User: How does a binder grip a surface where greasy tryptophans lie among charged glutamates and arginines? The target is a bacterial L-rhamnose mutarotase, and the binder is a nanobody.

Target: MARLYYALDLKDDAEAIAEYERWHRPENVWPEIVASIRASGIEQMEIFRTGNRLVMAVQVPDDYDVSATRGSDAKTQAWEQLMDRYQQRLPWSEAGQKWVPMRRIFSLTEALDAKSLSC

Starting nanobody: QVQLVESGGGLVQPGGSLRLSCAASGFTFSGAFMNWYRQVPGQGLEWVTSILSDGFTLYADSVKGRFTVSRDNPKSTVSLQMNSLKPEDTGVYYCMALDRDGRGGSHWGQGTQVTVSS

The two are predicted to dock like this:
């Protein structure tokens, strides 16, 4: 089981932030979006906000192919058009990239293991 | 008391047209986001189209180019013009409102049947 983390911003506007969160209430998100996430093999997905910064945490199987999921479904494209009204790309995002993958820079487990090897 | 009432459903041949209407009351209509969903036999509930408070429209790919959503704020109505209808468009069509009064909420109509014959 693997965890993946992604970052994205919202426009720094209180109304845009509120409407973004409202669309993500379980009763308001389109059923096709939820179905698409499940069909891709994602086990868990959560989105967290502080200010206008978002972090998306995704749990996937160890054999998950990150490239297997395509956002080419027409309903997915319409959802992305709706989200474009609220979202703001990060300055370092690549062409065609919204959610930017985050690199792990510290692991307590690895640090503890490295210290124990000197015994 | 929030109320959404759909009308305009019926039986039509493939290639035909229908115009659905949804009359709304009990919330600030001009600030609400209005939506059409459909319950297709064997498919579950599907999102069809949305029209936001500023008139911005979104369509599911399966209906884009054939369906047109519009709103009339003075009359508190949202309409769906459905052209070039196909058998797979058969279903119960629901109007849904995302109101922006107070706490906000999602409100659903009772639906109107659309049947596209064989």
């Amino acid at each position: 089981m693997a965890r993946l983390y992604y970052a994205l911003d919202l426009k720094d506007d209180a109304e845009a932030i509120a409407e973004y969160e409202r669309w993500h209430r379980p009763e308001n998100v389109w059923p096709e979006i939820v179905a698409s996430i499940r069909a891709s093999g994602i086990e868990q997905m959560e989105i967290f906000r502080t200010g206008n910064r978002l972090v998306m945490a995704v749990q996937v199987p160890d054999d998950y192919d990150v490239s297997a999921t395509r956002g080419s479904d027409a309903k997915t494209q319409a959802w992305e058009q709706l989200m474009d009204r609220y979202q703001q790309r990060l300055p370092w995002s690549e062409a065609g990239q919204k959610w930017v993958p985050m690199r792990r820079i510290f692991s307590l487990t690895e640090a503890l293991d490295a210290k124990s090897l000197s015994c | 008391q929030v109320q959404l009432v759909e009308s305009g459903g019926g039986l039509v041949q493939p290639g035909g047209s229908l115009r659905l209407s949804c009359a709304a009351s009990g919330f600030t209509f001009s600030g609400a986001f209005m939506n059409w969903y459909r319950q297709v036999p064997g498919q579950g509930l599907e999102w069809v189209t949305s029209i936001l408070s500023d008139g911005f429209t979104l369509y599911a790919d399966s209906v884009k180019g054939r369906f047109t959503v519009s709103r009339d704020n003075p009359k508190s109505t949202v309409s769906l013009q459905m052209n070039s209808l196909k058998p797979e468009d058969t279903g119960v069509y629901y109007c849904m409102a995302l109101d922006r009064d107070g706490r906000g909420g999602s409100h659903w109509g009772q639906g109107t049947q659309v049947t596209v014959s064989s």

Model: It has to cover nonpolar surface without stranding charges away from water or a partner. All structures and binding changes here are computed, not measured, and reflect a model's assessment of each interface. Numbering runs sequentially along each chain rather than by an antibody scheme. Each mutant is built on, and compared with, the best design so far, the baseline.

User: What does F33T do in CDR1?

Model: F33 rests against the target's E19 and W23. The mutation is predicted to be severely damaging, and the nanobody has no reliable placement. Threonine is probably too short and polar to cover W23.

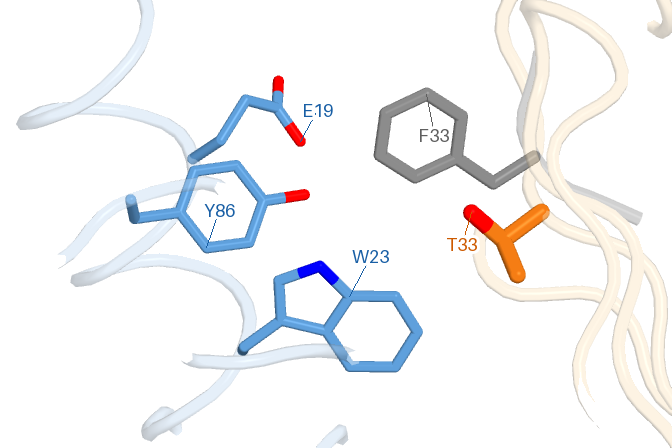
F33T is shown near target E19, W23 and Y86, with the old side chain gray, the new one orange and target residues blue. Each close-up shows one of several predicted models, with close polar atoms joined by dashes; some don't hold up in repeat predictions, and the text doesn't count them.

User: And S53P in CDR2?

Model: S53 makes no consistent contact with the target. Computed binding goes down sharply, leaving no dependable pose. Lost contacts cannot explain this, but proline restricts the backbone and may distort the loop that carries neighboring contact residues.

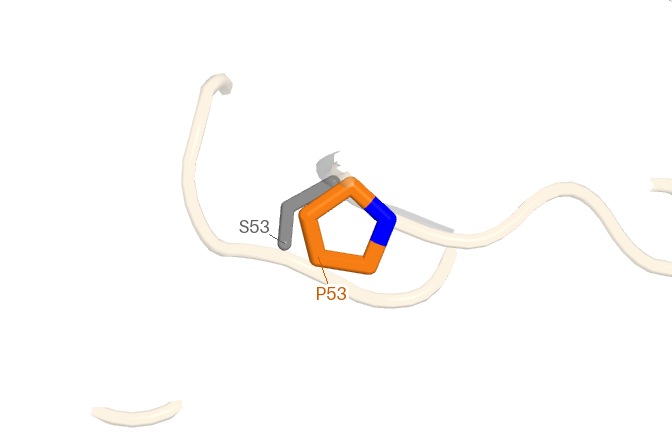
S53P is shown, with no target residue near enough to draw.

User: What about F33L with L58V?

Model: F33 meets target E19 and W23, while L58 in CDR2 lies against target W30, Q81 and L82. This mutant is predicted to bind more tightly and becomes the baseline. L33 keeps the same partners, V58 contacts target W30 and A78, and binder R100 loses its salt bridge to E19. Smaller hydrophobic side chains may let the surfaces settle together, though neither mutation can be credited alone.

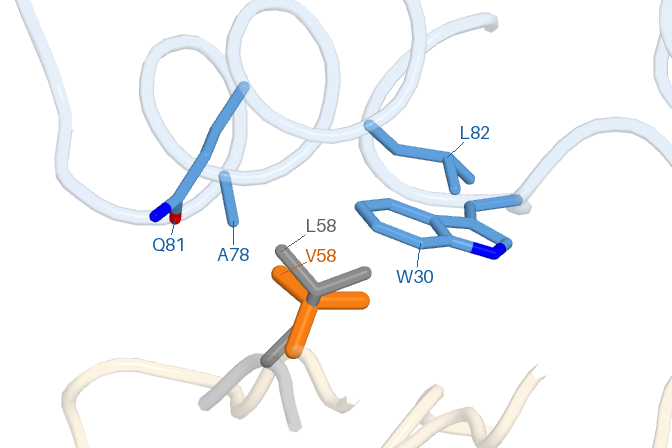
L58V is shown with target W30, A78, Q81 and L82.

User: How do D54Y and R100Y fare together?

Model: D54 in CDR2 forms a salt bridge with target R85, and R100 in CDR3 forms one with target E15. The pair is predicted to be strongly deleterious, and the model cannot settle on a complex. Tyrosine replaces neither charge, so lost charge pairing at either position is a plausible cause.

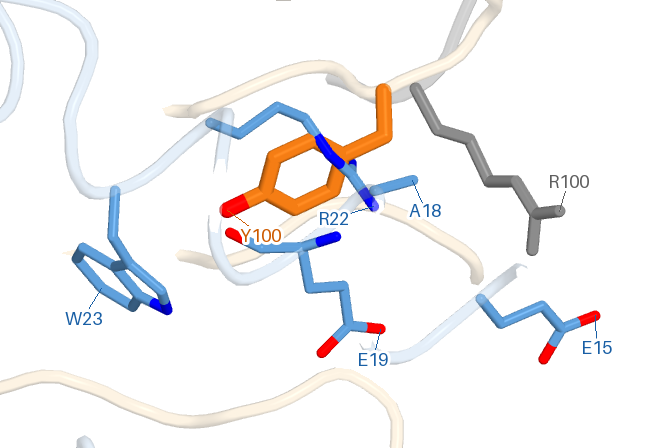
R100Y is overlaid on the earlier pose, near target E15, E19 and R22.

User: What happens with L98P in CDR3?

Model: L98 sits against target W23 and N28. By the model, this mutant is far less likely to bind. No convincing pose emerges, perhaps because proline both shortens the reach toward W23 and constrains the base of the loop.

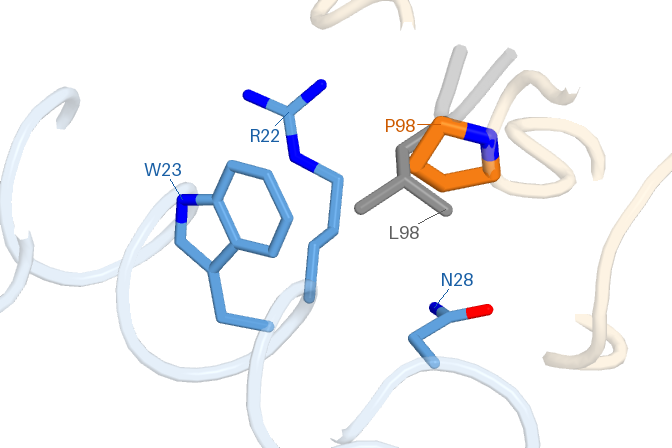
L98P is laid onto the earlier pose beside target R22, W23 and N28.

User: And Y59H with G105P?

Model: Y59 in CDR2 grazes target A78, and G105 in CDR3 just reaches target R25. Computed binding goes down, so the baseline stays. H59 still brushes A78, P105 has no lasting contact, and binder G104 gains a backbone hydrogen bond to R25. These small shifts do not clearly explain the decline.

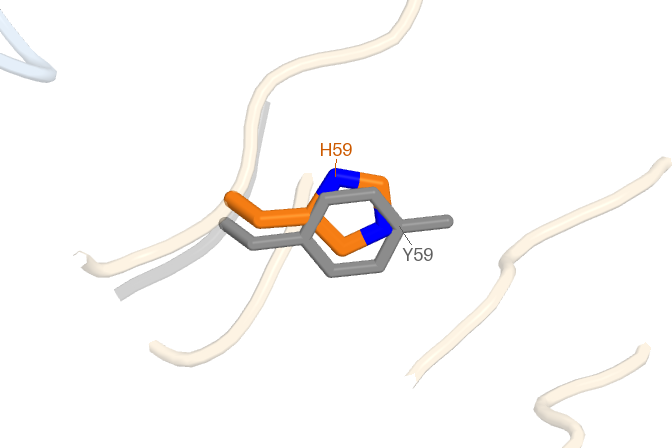
Y59H is shown, with no target residue within drawing range.

User: What do L52Y and D54Q do?

Model: L52 in CDR2 nestles among target W23, L82 and R85, and D54 pairs with that same arginine. The combination is predicted to be very damaging, with no trustworthy arrangement of the chains. Tyrosine may crowd the site, and glutamine gives up the negative charge. Either could be responsible.

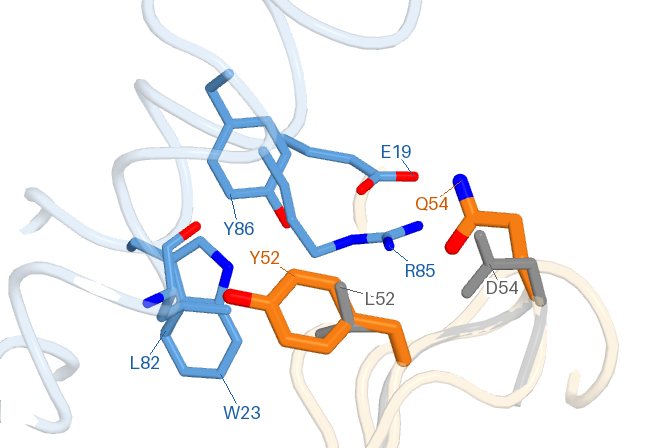
L52Y and D54Q are overlaid on the earlier pose near target W23, L82 and R85.

User: How about S50L with F56Q, both in CDR2?

Model: S50 lightly contacts target W23 and W30, while F56 lies against target Q81 and R85. This mutant is predicted to bind much more weakly, and its position is uncertain. Leucine might not fit beside the tryptophans, or glutamine might be a poor substitute for the aromatic ring.

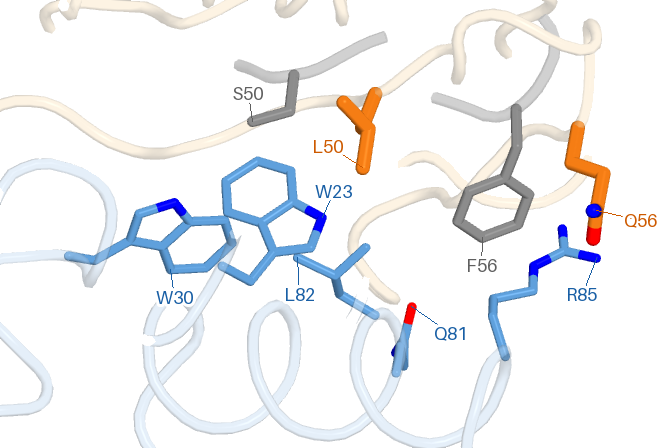
S50L and F56Q are shown with target W23, W30, Q81, L82 and R85.

User: What does L98I do?

Model: L98 contacts target W23 and N28. The mutation is predicted to be advantageous, and it joins F33L and L58V in the baseline. I98 keeps those partners and also meets target R22, while binder L33 no longer packs against E19. Isoleucine is the same size as leucine but branches nearer the backbone, which may suit the shape of this patch.

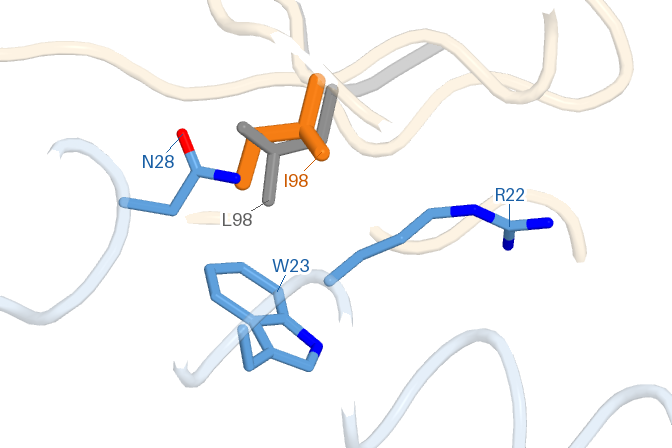
L98I is shown beside target R22, W23 and N28.

User: And F56D with I98L?

Model: F56 covers target Q81 and R85, and I98 touches target R22, W23 and N28. Computed binding falls steeply, with no reliable pose. Because I98L simply restores the previous baseline, which did have a defined pose, the collapse points to F56D. A short carboxylate probably cannot supply the ring's packing surface.

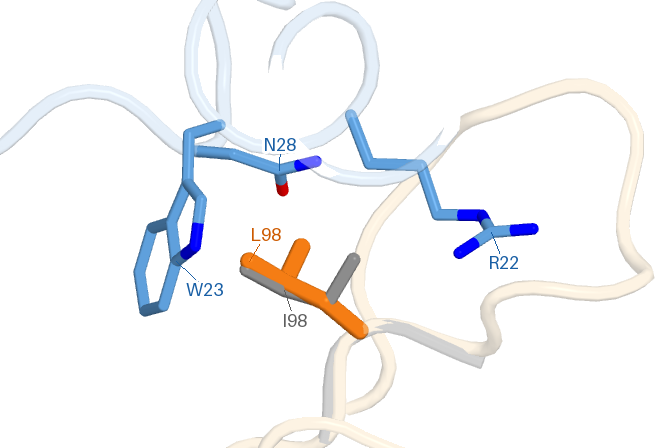
I98L is superimposed on the earlier pose with target R22, W23 and N28.

User: What about I98N with R103G?

Model: I98 occupies the patch at target R22, W23 and N28. R103 in CDR3 makes a backbone hydrogen bond to target R25, although their positive charges lie close. The mutant is far less likely to bind, by the model, and cannot be placed with confidence. Asparagine may sacrifice hydrophobic packing and glycine may loosen the loop, outweighing any relief from repulsion.

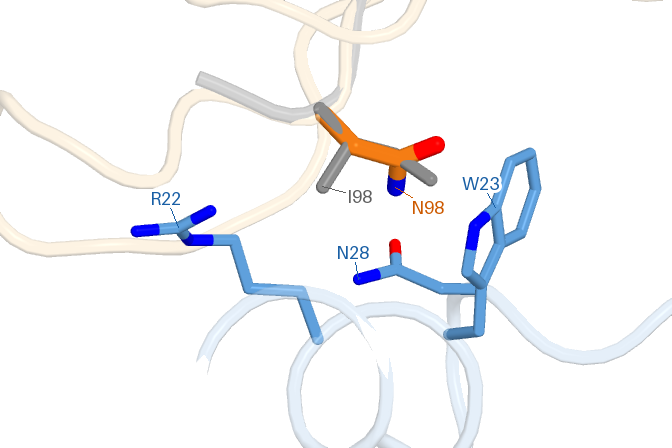
I98N is laid onto the earlier pose near target R22, W23 and N28.

User: How do R100W and G104K fare in CDR3?

Model: R100 bridges to target E15 while lying near the like charge of R22, and G104 makes a backbone hydrogen bond to target N28. Together the mutations are predicted to be highly deleterious. No clear complex forms in the model. Tryptophan removes the salt bridge, and lysine adds bulk and positive charge near target arginines, so both are suspects.

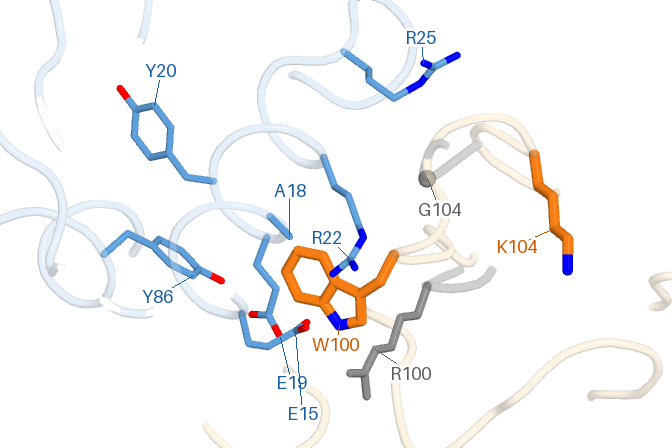
R100W and G104K are overlaid on the earlier pose near target E15, E19, R22 and R25.

User: What does F56E do alone?

Model: F56 leans on target Q81 and R85. Computed binding drops a long way, and the pose is unresolved. Glutamate could in principle pair with R85, but binder D54 already does that. The position seems to need a flat surface against the arginine more than another charge.

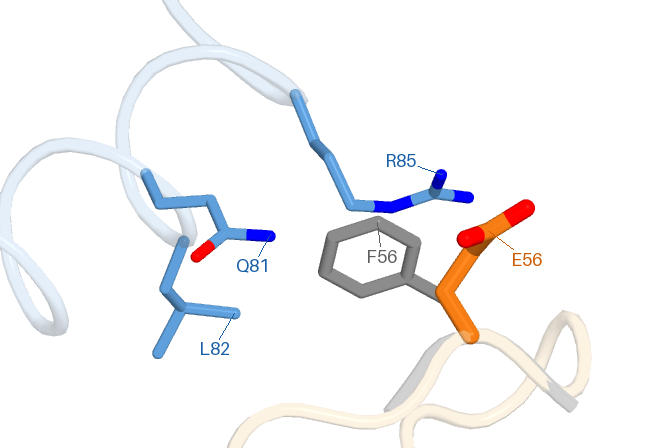
F56E is superimposed on the earlier pose beside target Q81, L82 and R85.

User: And S50M?

Model: S50 sits at the edge of contact with target W23 and W30. Methionine is predicted to be severely damaging, leaving no credible pose. There is probably little room here for a longer side chain, which also fits the earlier mutant containing S50L.

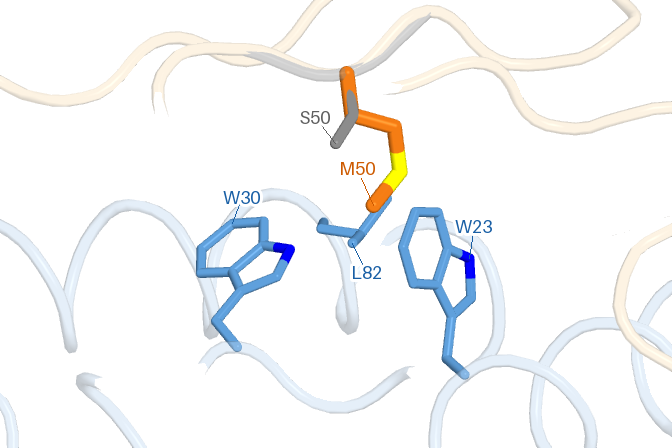
S50M is laid onto the earlier pose with target W23, W30 and L82.

User: What happens with F56I?

Model: In the baseline, the ring meets target Q81 and R85. The mutant is predicted to bind far more weakly. The nanobody adopts a different pose, in which I56 only skims target A74 and K75. Hydrophobicity alone appears insufficient, suggesting that phenylalanine's size or flat shape matters.

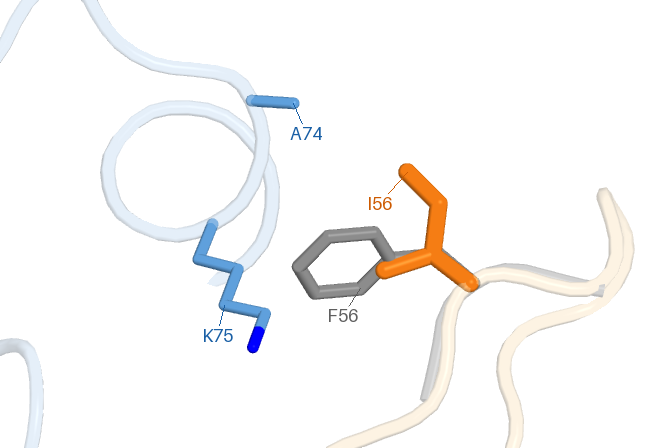
F56I is shown near target A74 and K75, with the old binder laid onto the new pose.

User: How about L33N with I98N?

Model: Both original residues touch target W23, and I98 also reaches R22 and N28. Computed binding goes down greatly, with no dependable placement. Polar amides are probably poor covers for the tryptophan, since burying them costs hydrogen bonds to water. Their separate effects are unknown.

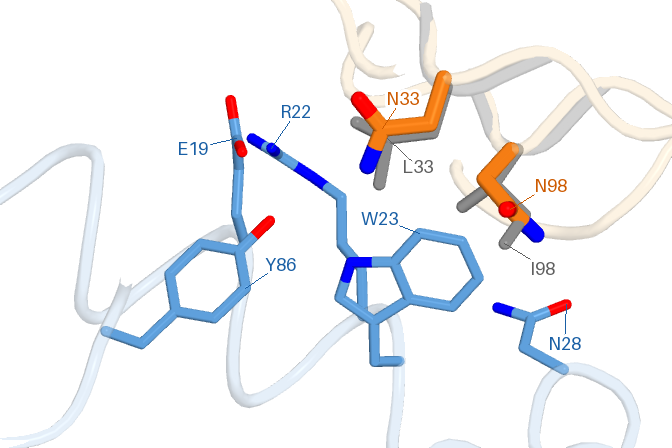
L33N and I98N are overlaid on the earlier pose near target E19, R22, W23 and N28.

User: What do L52V and T57L do?

Model: L52 now rests on target L82 and R85, and T57 in CDR2 grazes target Q81. The pair is predicted to be neutral and is not carried forward. V52 makes only glancing contact with target E19, W23, L82, R85 and Y86, while L57 has no regular partner. Binder N35 gains packing against W23, which may offset the looser fit.

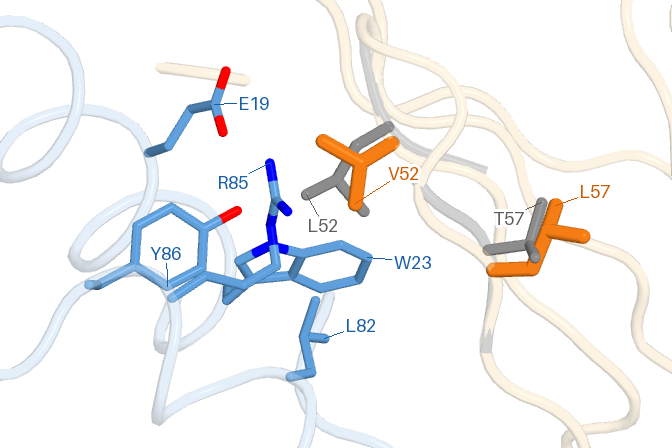
L52V and T57L are shown with target E19, W23, L82, R85 and Y86.

User: Which design comes out best, and what does this target want from a binder?

Model: The best carries F33L, L58V and L98I. It has a confidently modelled interface and is predicted to bind much more tightly than the starting nanobody.

Final sequence: QVQLVESGGGLVQPGGSLRLSCAASGFTFSGALMNWYRQVPGQGLEWVTSILSDGFTVYADSVKGRFTVSRDNPKSTVSLQMNSLKPEDTGVYYCMAIDRDGRGGSHWGQGTQVTVSS

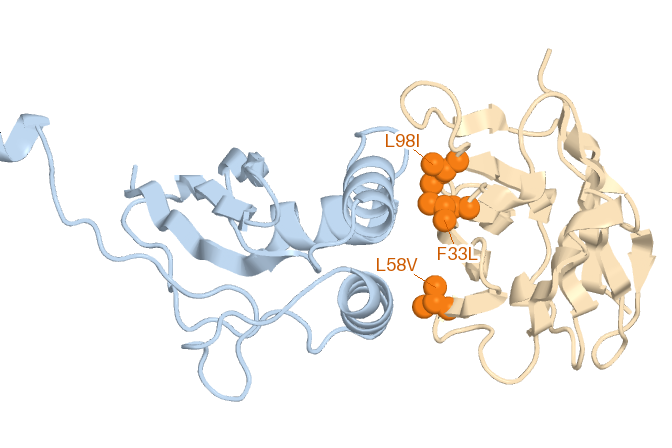
The whole final complex shows the target in pale blue and the binder in pale orange, with F33L, L58V and L98I as orange spheres.

The predictions favor well-fitted hydrophobic side chains around the target's tryptophans. Binder L33 and I98 cover W23, while V58 and framework W47 cover W30 and A78. Of the retained mutations, only L98I shows a predicted benefit on its own. Target R85 is best served by an aliphatic residue at binder position 52, the negative charge of D54 and, most clearly, the aromatic ring of F56.

Around this core, the favored design pairs binder R100 with target E15, and binder R103 and G104 make backbone hydrogen bonds to target R25 and N28. Framework Y37, E46 and D61 meet target P31, K75 and A74, respectively, though no mutant probes them or W47.

The predictions argue for keeping position 50 small and against proline at 53 or 98, short polar residues at 33, and acidic or branched replacements at 56. Asparagine at 98 and removal of the charges at 54 or 100 also look unfavorable, although that evidence comes only from combined mutations.